# Reading a nanobody interface on a MIP18 family-like protein

The nanobody covers a mixed surface on its target, a MIP18 family-like domain-containing protein from Bacilli. A helix presents hydrophobic side chains beside an arginine, while a neighbouring helix and loop offer acidic groups.

Target sequence: MQEALKDKIMEQLEEVEDPELGVDIVNLGLVYEVDIDDSKNVEVTMTLTSIGCPLAGEIVEDVKKKLAPLEEVNDVHVNITFNPPWSKDRMSRLAKIALNVTD

Starting binder: EVQLVESGGGLVQPGGSLRLSCAASGFTFPPSVMGWFRQAPGQEREFVALIIIKFGGTDYSDSAKGRFTISRDNAKNTVYLQMNSLKPEDTGVYFCAAARRLRNLYVPSGYDYWGQGTQVTVSS

A model of the two together, with the target as the first chain:
């Protein structure tokens, strides 16, 4: 039940792009956890590629916009953390190919 | 309606070359990825090559590396597969595929749209 909702949430998060890089936050490795409580409140724990990213608010708002229409979702909260810090090793193979990042 | 139309298949001798084309139409927005898969008789479709349309990045299966090149012409909404140094084990039906998301793109389930396929036969 909640795994199916979690899959729907991840699909929507794959439509949230970092506006500077043009790659979605899931493939960039920015999403650390998605938690759903018994009341269908969703908390997305994620990071940014750097502290002080000026686009953080835009990304957070886009997360909320993409998740709000889901009928099984009540409230959406976004928790930004830098622990652990992001690194390019968190990127998917496809994101590395898209951004020409060598291993 | 989205359509992918492959062409360029045929019969060639070992060591020969073919260039496959896949013309895409009917997309409201360009697909994120286009790729090629192949299927030999009695086998599952296997990944051959992909190209990320927006950025131009490519990747290949181990069997394709060094012999095949995927490329694109975004003005024509077409991707190509240049196949050189063909071997009998390359024989099969080659399918063009397109995906909206960067997810599971090394397996068929990651692709949303498929062409009908073009036969490539490498034989003496």
């Amino acid at each position: 039940m909640q795994e199916a909702l979690k899959d729907k949430i991840m699909e929507q998060l794959e439509e949230v792009e970092d506006p500077e890089l043009g790659v979605d936050i899931v493939n960039l490795g920015l999403v650390y956890e998605v938690d759903i409580d018994d009341s269908k409140n969703v908390e997305v724990t994620m990071t940014l590629t750097s502290i002080g990213c000026p686009l953080a608010g835009e990304i957070v708002e886009d997360v909320k916009k993409k998740l709000a229409p889901l009928e099984e979702v009540n409230d959406v909260h976004v928790n930004i953390t830098f622990n652990p810090p992001w690194s390019k090793d968190r990127m998917s193979r496809l994101a590395k190919i898209a951004l020409n990042v060598t291993d | 309606e989205v359509q992918l139309v492959e062409s360029g298949g045929g019969l060639v001798q070992p060591g020969g070359s073919l260039r496959l084309s896949c013309a895409a139409s009917g997309f409201t927005f360009p697909p994120s990825v286009m790729g090629w898969f192949r299927q030999a008789p009695g086998q599952e479709r296997e990944f051959v090559a992909l190209i990320i349309i927006k950025f131009g990045g490519t990747d290949y299966s181990d069997s394709a590396k060094g012999r095949f090149t995927i490329s694109r012409d975004n003005a024509k909404n077409t991707v190509y597969l240049q196949m050189n140094s063909l071997k009998p084990e390359d024989t099969g039906v080659y399918f063009c595929a397109a995906a909206r998301r960067l997810r599971n793109l090394y397996v068929p389930s990651g692709y949303d749209y498929w062409g009908q396929g073009t036969q490539v036969t490498v034989s003496s």

All structures and binding effects here are computed judgements of a modelled interface, not measurements. Each candidate is built from and compared with the parent, the best design so far. Numbering is sequential along each chain, and residues belong to the binder unless marked as the target's.

## I to V at position 52, L to N at position 102

What do V52 and N102 do to the strength of the complex?

Prediction: They weaken it greatly. In the parent, I52 in CDR2 rests against target I97 and A98, and L102 in CDR3 makes a backbone hydrogen bond to target N27. Both replacements remove hydrophobic surface, a plausible cost, but the candidate cannot be placed reliably on the target.

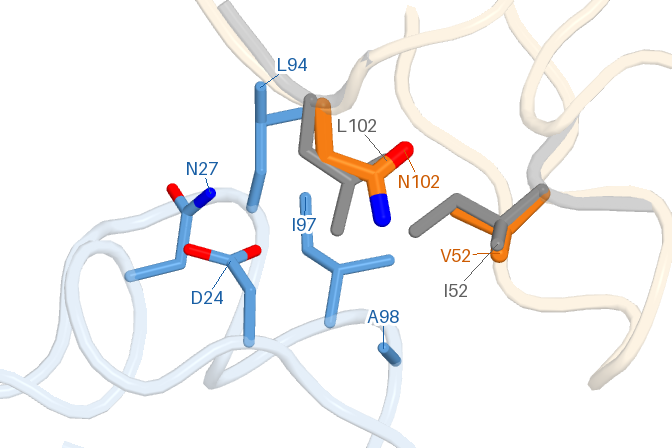
Replacements V52 and N102 on the parent's pose, with old side chains gray, new ones orange, and target N27, I97 and A98 blue. The close-ups each come from a single predicted structure, whose polar contacts are dashed; a bond that most other predictions lack is treated as absent in the text.

## D to M at position 59, L to R at position 102

Do M59 and R102 help or hurt?

Prediction: They hurt badly. D59 in CDR2 forms a salt bridge with target R93 and touches target I97. Methionine cannot keep that charge pairing, and arginine may be unwelcome near hydrophobic target L94. The new pose is too uncertain to confirm either explanation.

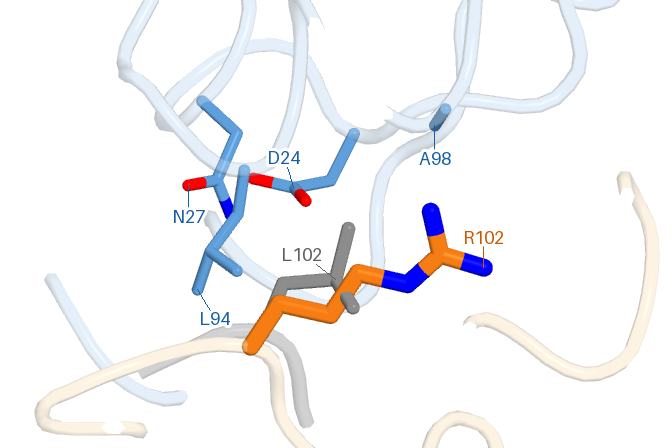
Replacement R102 on the parent's pose, with target D24, N27 and L94.

## D to S at position 59, L to M at position 102

Would you say S59 and M102 hurt or help binding?

Prediction: Neither. S59 trades the salt bridge with target R93 for a hydrogen bond. M102 keeps the backbone bond and adds packing against target N27 and L94, while K54 gains a salt bridge with target E17. Gains and losses may cancel, and the parent stays.

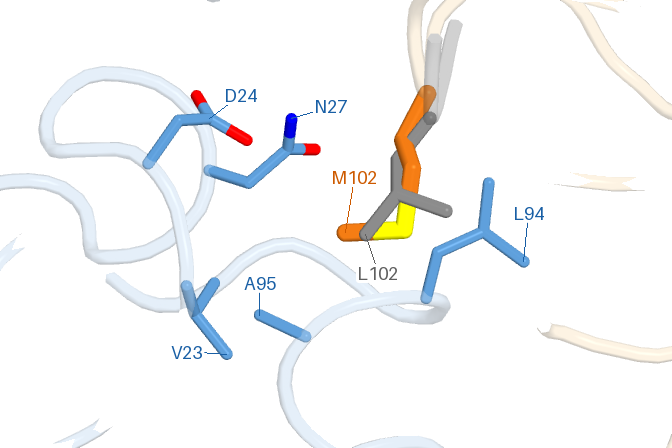
Replacement M102, with target N27 and L94.

## L to I at position 102, R to K at position 103

How do I102 and K103 affect the strength of the complex?

Prediction: They weaken it sharply. The parent's L102 bonds to target N27, and R103 both packs and pairs with target E14. The candidate has no dependable pose. Although the replacements look conservative, isoleucine branches nearer the backbone and lysine lacks arginine's broad charged tip. Either could matter.

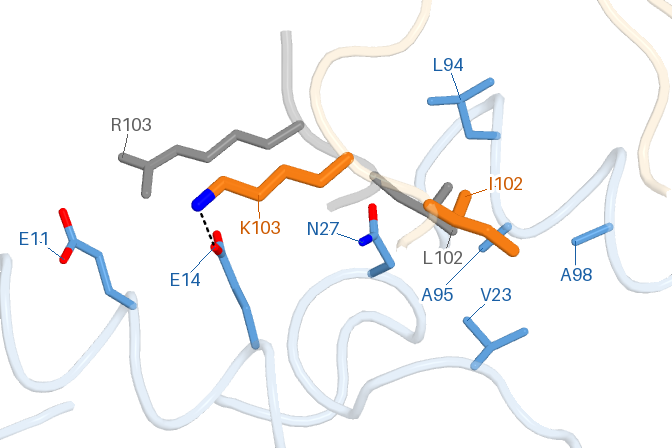
Replacements I102 and K103, with target E14, N27 and L94.

## N to D at position 104, G to K at position 110

Do D104 and K110 help or hurt?

Prediction: They help, and this candidate becomes the parent. Neither CDR3 position contacts the target steadily, before or after, so the effect may come through loop shape. Elsewhere, I52 gains packing against target L94, R101 gains a salt bridge with target E14, and K65 no longer sits near the like-charged target R93.

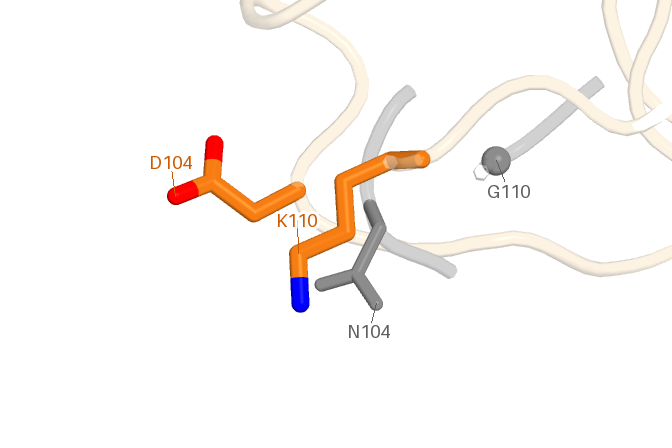
Replacements D104 and K110, with no target residue close enough to draw.

## S to A at position 32, L to N at position 105

Is binding hurt or helped by A32 and N105?

Prediction: It is helped, and both replacements carry forward into the new parent. Position 32 in CDR1 makes no lasting target contact with either side chain, and N105 lies against target L94 as leucine does. The contacts do not explain the gain.

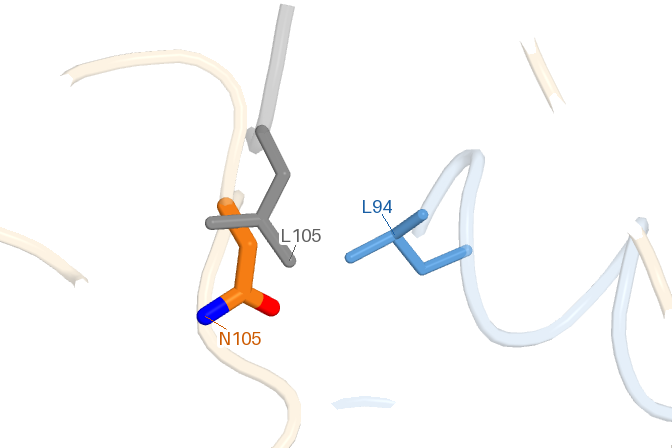
Replacement N105, with target L94.

## L to V at position 50, D to E at position 59

What do V50 and E59 do to the strength of the complex?

Prediction: They weaken it. E59 preserves the salt bridge with target R93 and the contact with target I97. In CDR2, however, L50 packs against target L94, which the shorter valine only grazes. That looks the likelier cause, even though L102 picks up contact with the same residue.

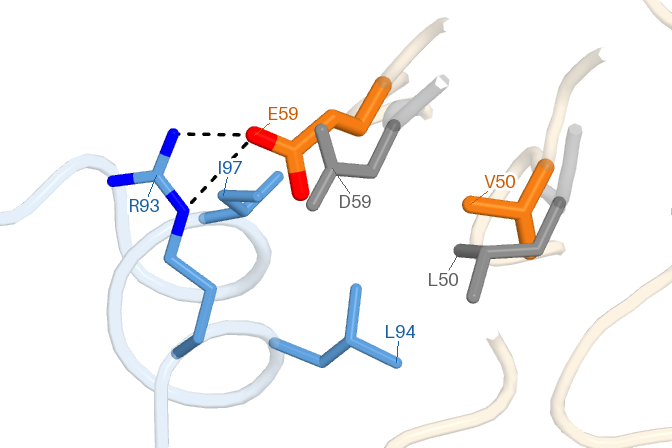
Replacements V50 and E59, with target R93, L94 and I97.

## L to W at position 50, D to A at position 59

Do W50 and A59 help or hurt?

Prediction: They hurt severely. Tryptophan may be too bulky where L50 meets target L94, and alanine offers target R93 neither a charge nor a side-chain hydrogen bond. Without a trustworthy pose, both remain inferences.

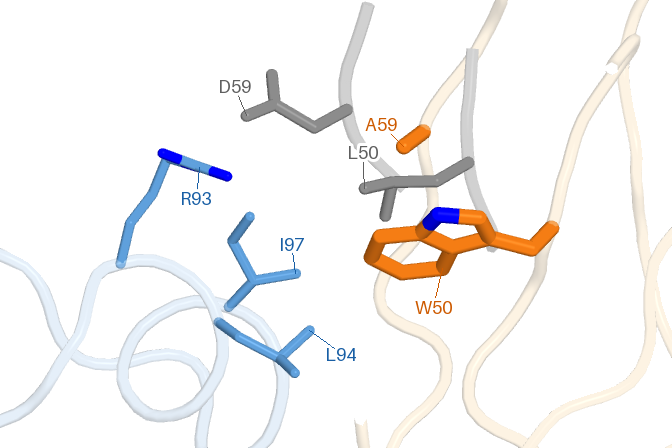
Replacements W50 and A59, with target R93, L94 and I97.

## L to V at position 50, I to V at position 52

Would you expect V50 and V52 to hurt or help binding?

Prediction: They hurt greatly. V50 scarcely reaches target L94. Where I52 spans target L94, I97 and A98, V52 keeps only the last. Each side chain loses just one carbon, but together they thin the hydrophobic packing, apparently more than a new contact between L102 and target L94 can offset.

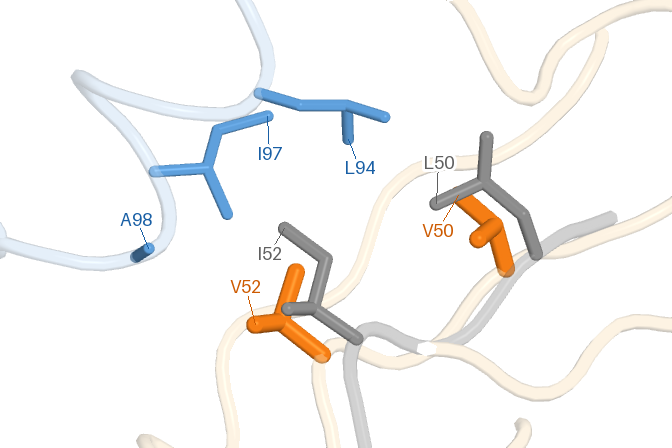
Replacements V50 and V52, with target L94, I97 and A98.

## R to G at position 103, K to G at position 110

How do G103 and G110 change the strength of the complex?

Prediction: They weaken it. In this parent R103 only brushes target E14 and L94, and glycine retains just the latter touch. Position 110 has no steady partner either way. So little contact changes that extra CDR3 flexibility may be the better explanation.

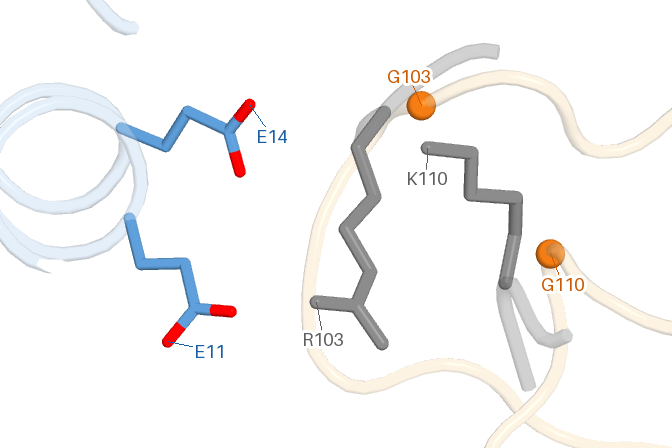
Replacements G103 and G110, with target E11 and E14.

## K to Q at position 54, Y to M at position 106

Do Q54 and M106 help or hurt?

Prediction: They hurt. K54 forms a salt bridge with target E17 and a hydrogen bond to the backbone of target G22, while neutral glutamine merely skims that glycine. Y106 hydrogen-bonds to target R93 and packs against it and target L94, while methionine hardly meets the arginine. Either loss could account for the result.

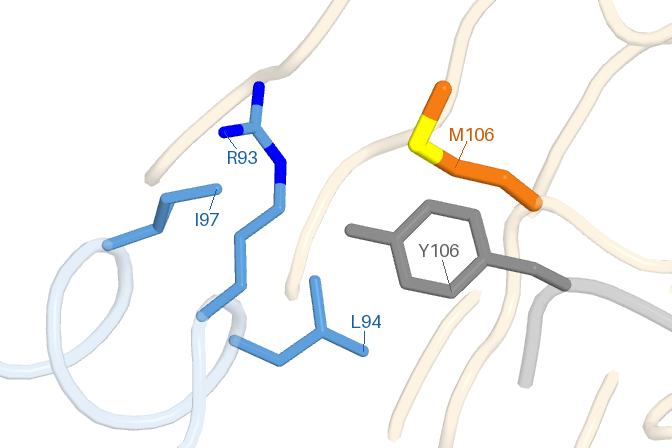
Replacement M106, with target R93, L94 and I97.

## I to V at position 52, L to Q at position 102

Is binding hurt or helped by V52 and Q102?

Prediction: It is badly hurt. No reliable pose emerges. Shortening I52 probably reduces packing against target L94, I97 and A98. Glutamine could in principle keep the backbone bond to target N27, but its polar side chain may suit the surroundings poorly.

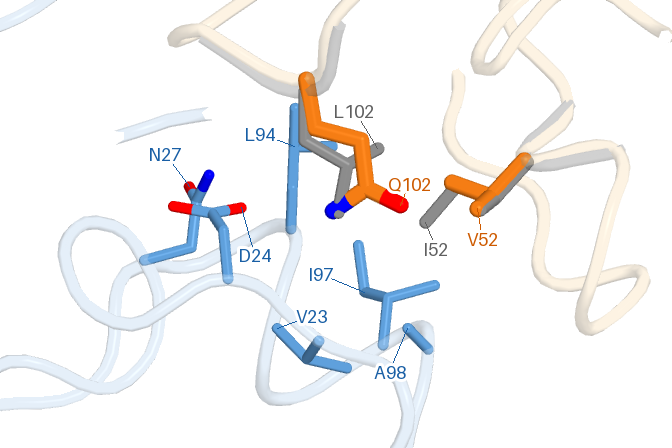
Replacements V52 and Q102 on the parent's pose, with target N27, L94, I97 and A98.

## L to Y at position 102, Y to D at position 106

What do Y102 and D106 do to the strength of the complex?

Prediction: They weaken it greatly. Aspartate might seem a natural partner for target R93, but it lacks the reach and ring with which Y106 covers target R93 and L94. Y102 also adds bulk near target N27. The candidate's placement is uncertain, leaving the cause open.

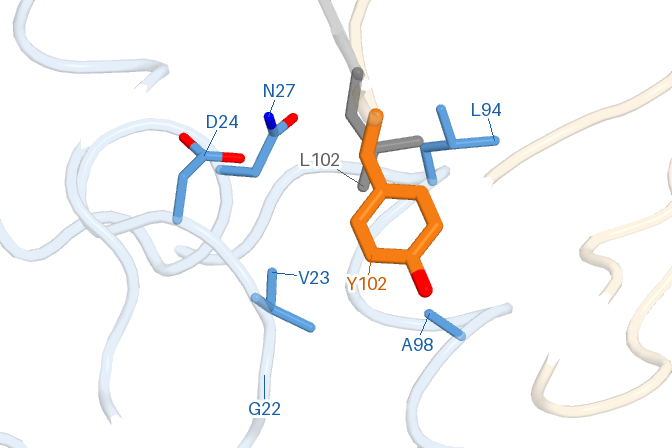
Replacement Y102, with target V23, N27 and L94.

## G to E at position 57, D to S at position 59

Do E57 and S59 help or hurt?

Prediction: Neither, so the parent stays. G57 only grazes target I97, whereas E57 lies against target I97 and A98 and hydrogen-bonds to target N100. L102 also gains contact with target L94. These additions may compensate for S59, which loses the salt bridge and sits loosely by target R93 and I97.

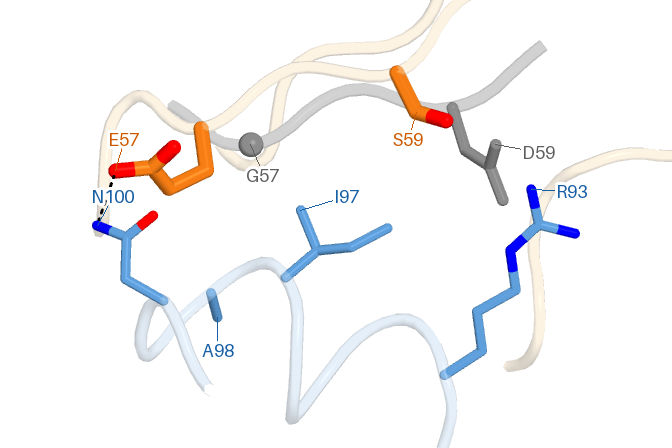
Replacements E57 and S59, with target R93, I97, A98 and N100.

## L to T at position 50, F to V at position 55

Would you say T50 and V55 hurt or help binding?

Prediction: They hurt severely. The ring of F55 in CDR2 bridges target G22, V23, A98 and L99, while valine just brushes target A98. T50 nearly loses target L94, and Y106 loses its hydrogen bond to target R93. New contacts, L102 with target L94 and a K110 salt bridge with target E14, apparently cannot compensate.

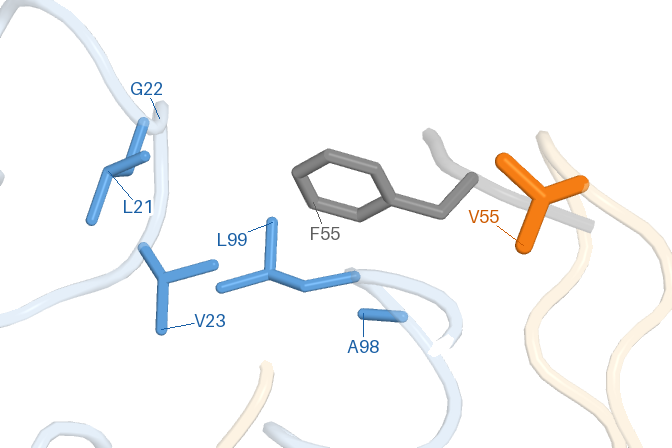
Replacement V55, with target G22, V23, A98 and L99.

## F to P at position 55, D to K at position 104

How do P55 and K104 affect the strength of the complex?

Prediction: They weaken it sharply. Proline removes the aromatic ring that spans target V23 and A98, and it constrains the backbone. K104 reverses the charge of a residue that only skims target L94. Losing the ring seems the likelier cause, but there is no credible pose to check.

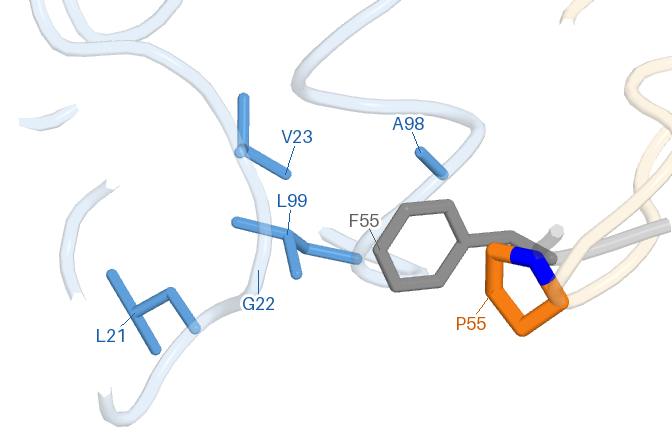
Replacement P55, with target G22, V23, A98 and L99.

## What this target wants from a binder

The best design carries S to A at position 32, N to D at position 104, L to N at position 105 and G to K at position 110. Its predicted binding is far better than the start's, with moderate confidence in the modelled interface, although K65 again lies near target R93.

Final binder: EVQLVESGGGLVQPGGSLRLSCAASGFTFPPAVMGWFRQAPGQEREFVALIIIKFGGTDYSDSAKGRFTISRDNAKNTVYLQMNSLKPEDTGVYFCAAARRLRDNYVPSKYDYWGQGTQVTVSS

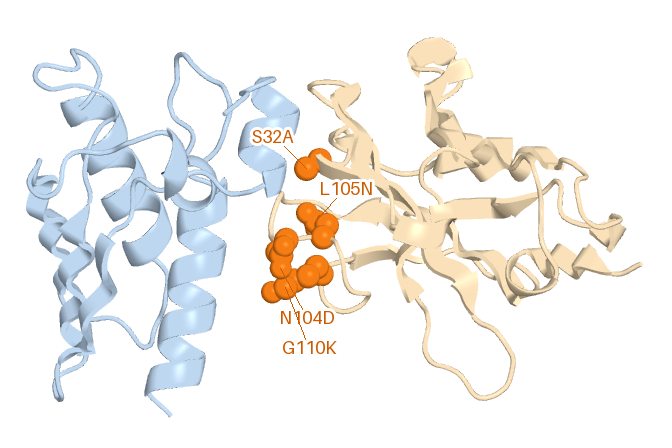
The final complex, with the target pale blue, the binder pale orange and the replaced side chains as orange spheres.

The predictions favor full hydrophobic coverage of target L94, I97 and A98: leucine at position 50, isoleucine at 52, and an aromatic ring at 55 that also reaches the target's loop. Around this core, they favor positive K54 and R101 facing target E17 and E15, and Y106 and D59 meeting target R93. Serine at 59 is tolerated alongside replacements that add contacts.

At position 102, which bonds to target N27 through the backbone, they favor leucine or possibly methionine. They also favor D104 with K110, and A32 with N105, although only N105 packs directly against the target.

The modelled results argue against shrinking positions 50, 52 or 55, crowding 50 with tryptophan, removing the ring at 106, or putting glycine at both 103 and 110. Because every candidate changes two positions, each single-residue preference remains an inference.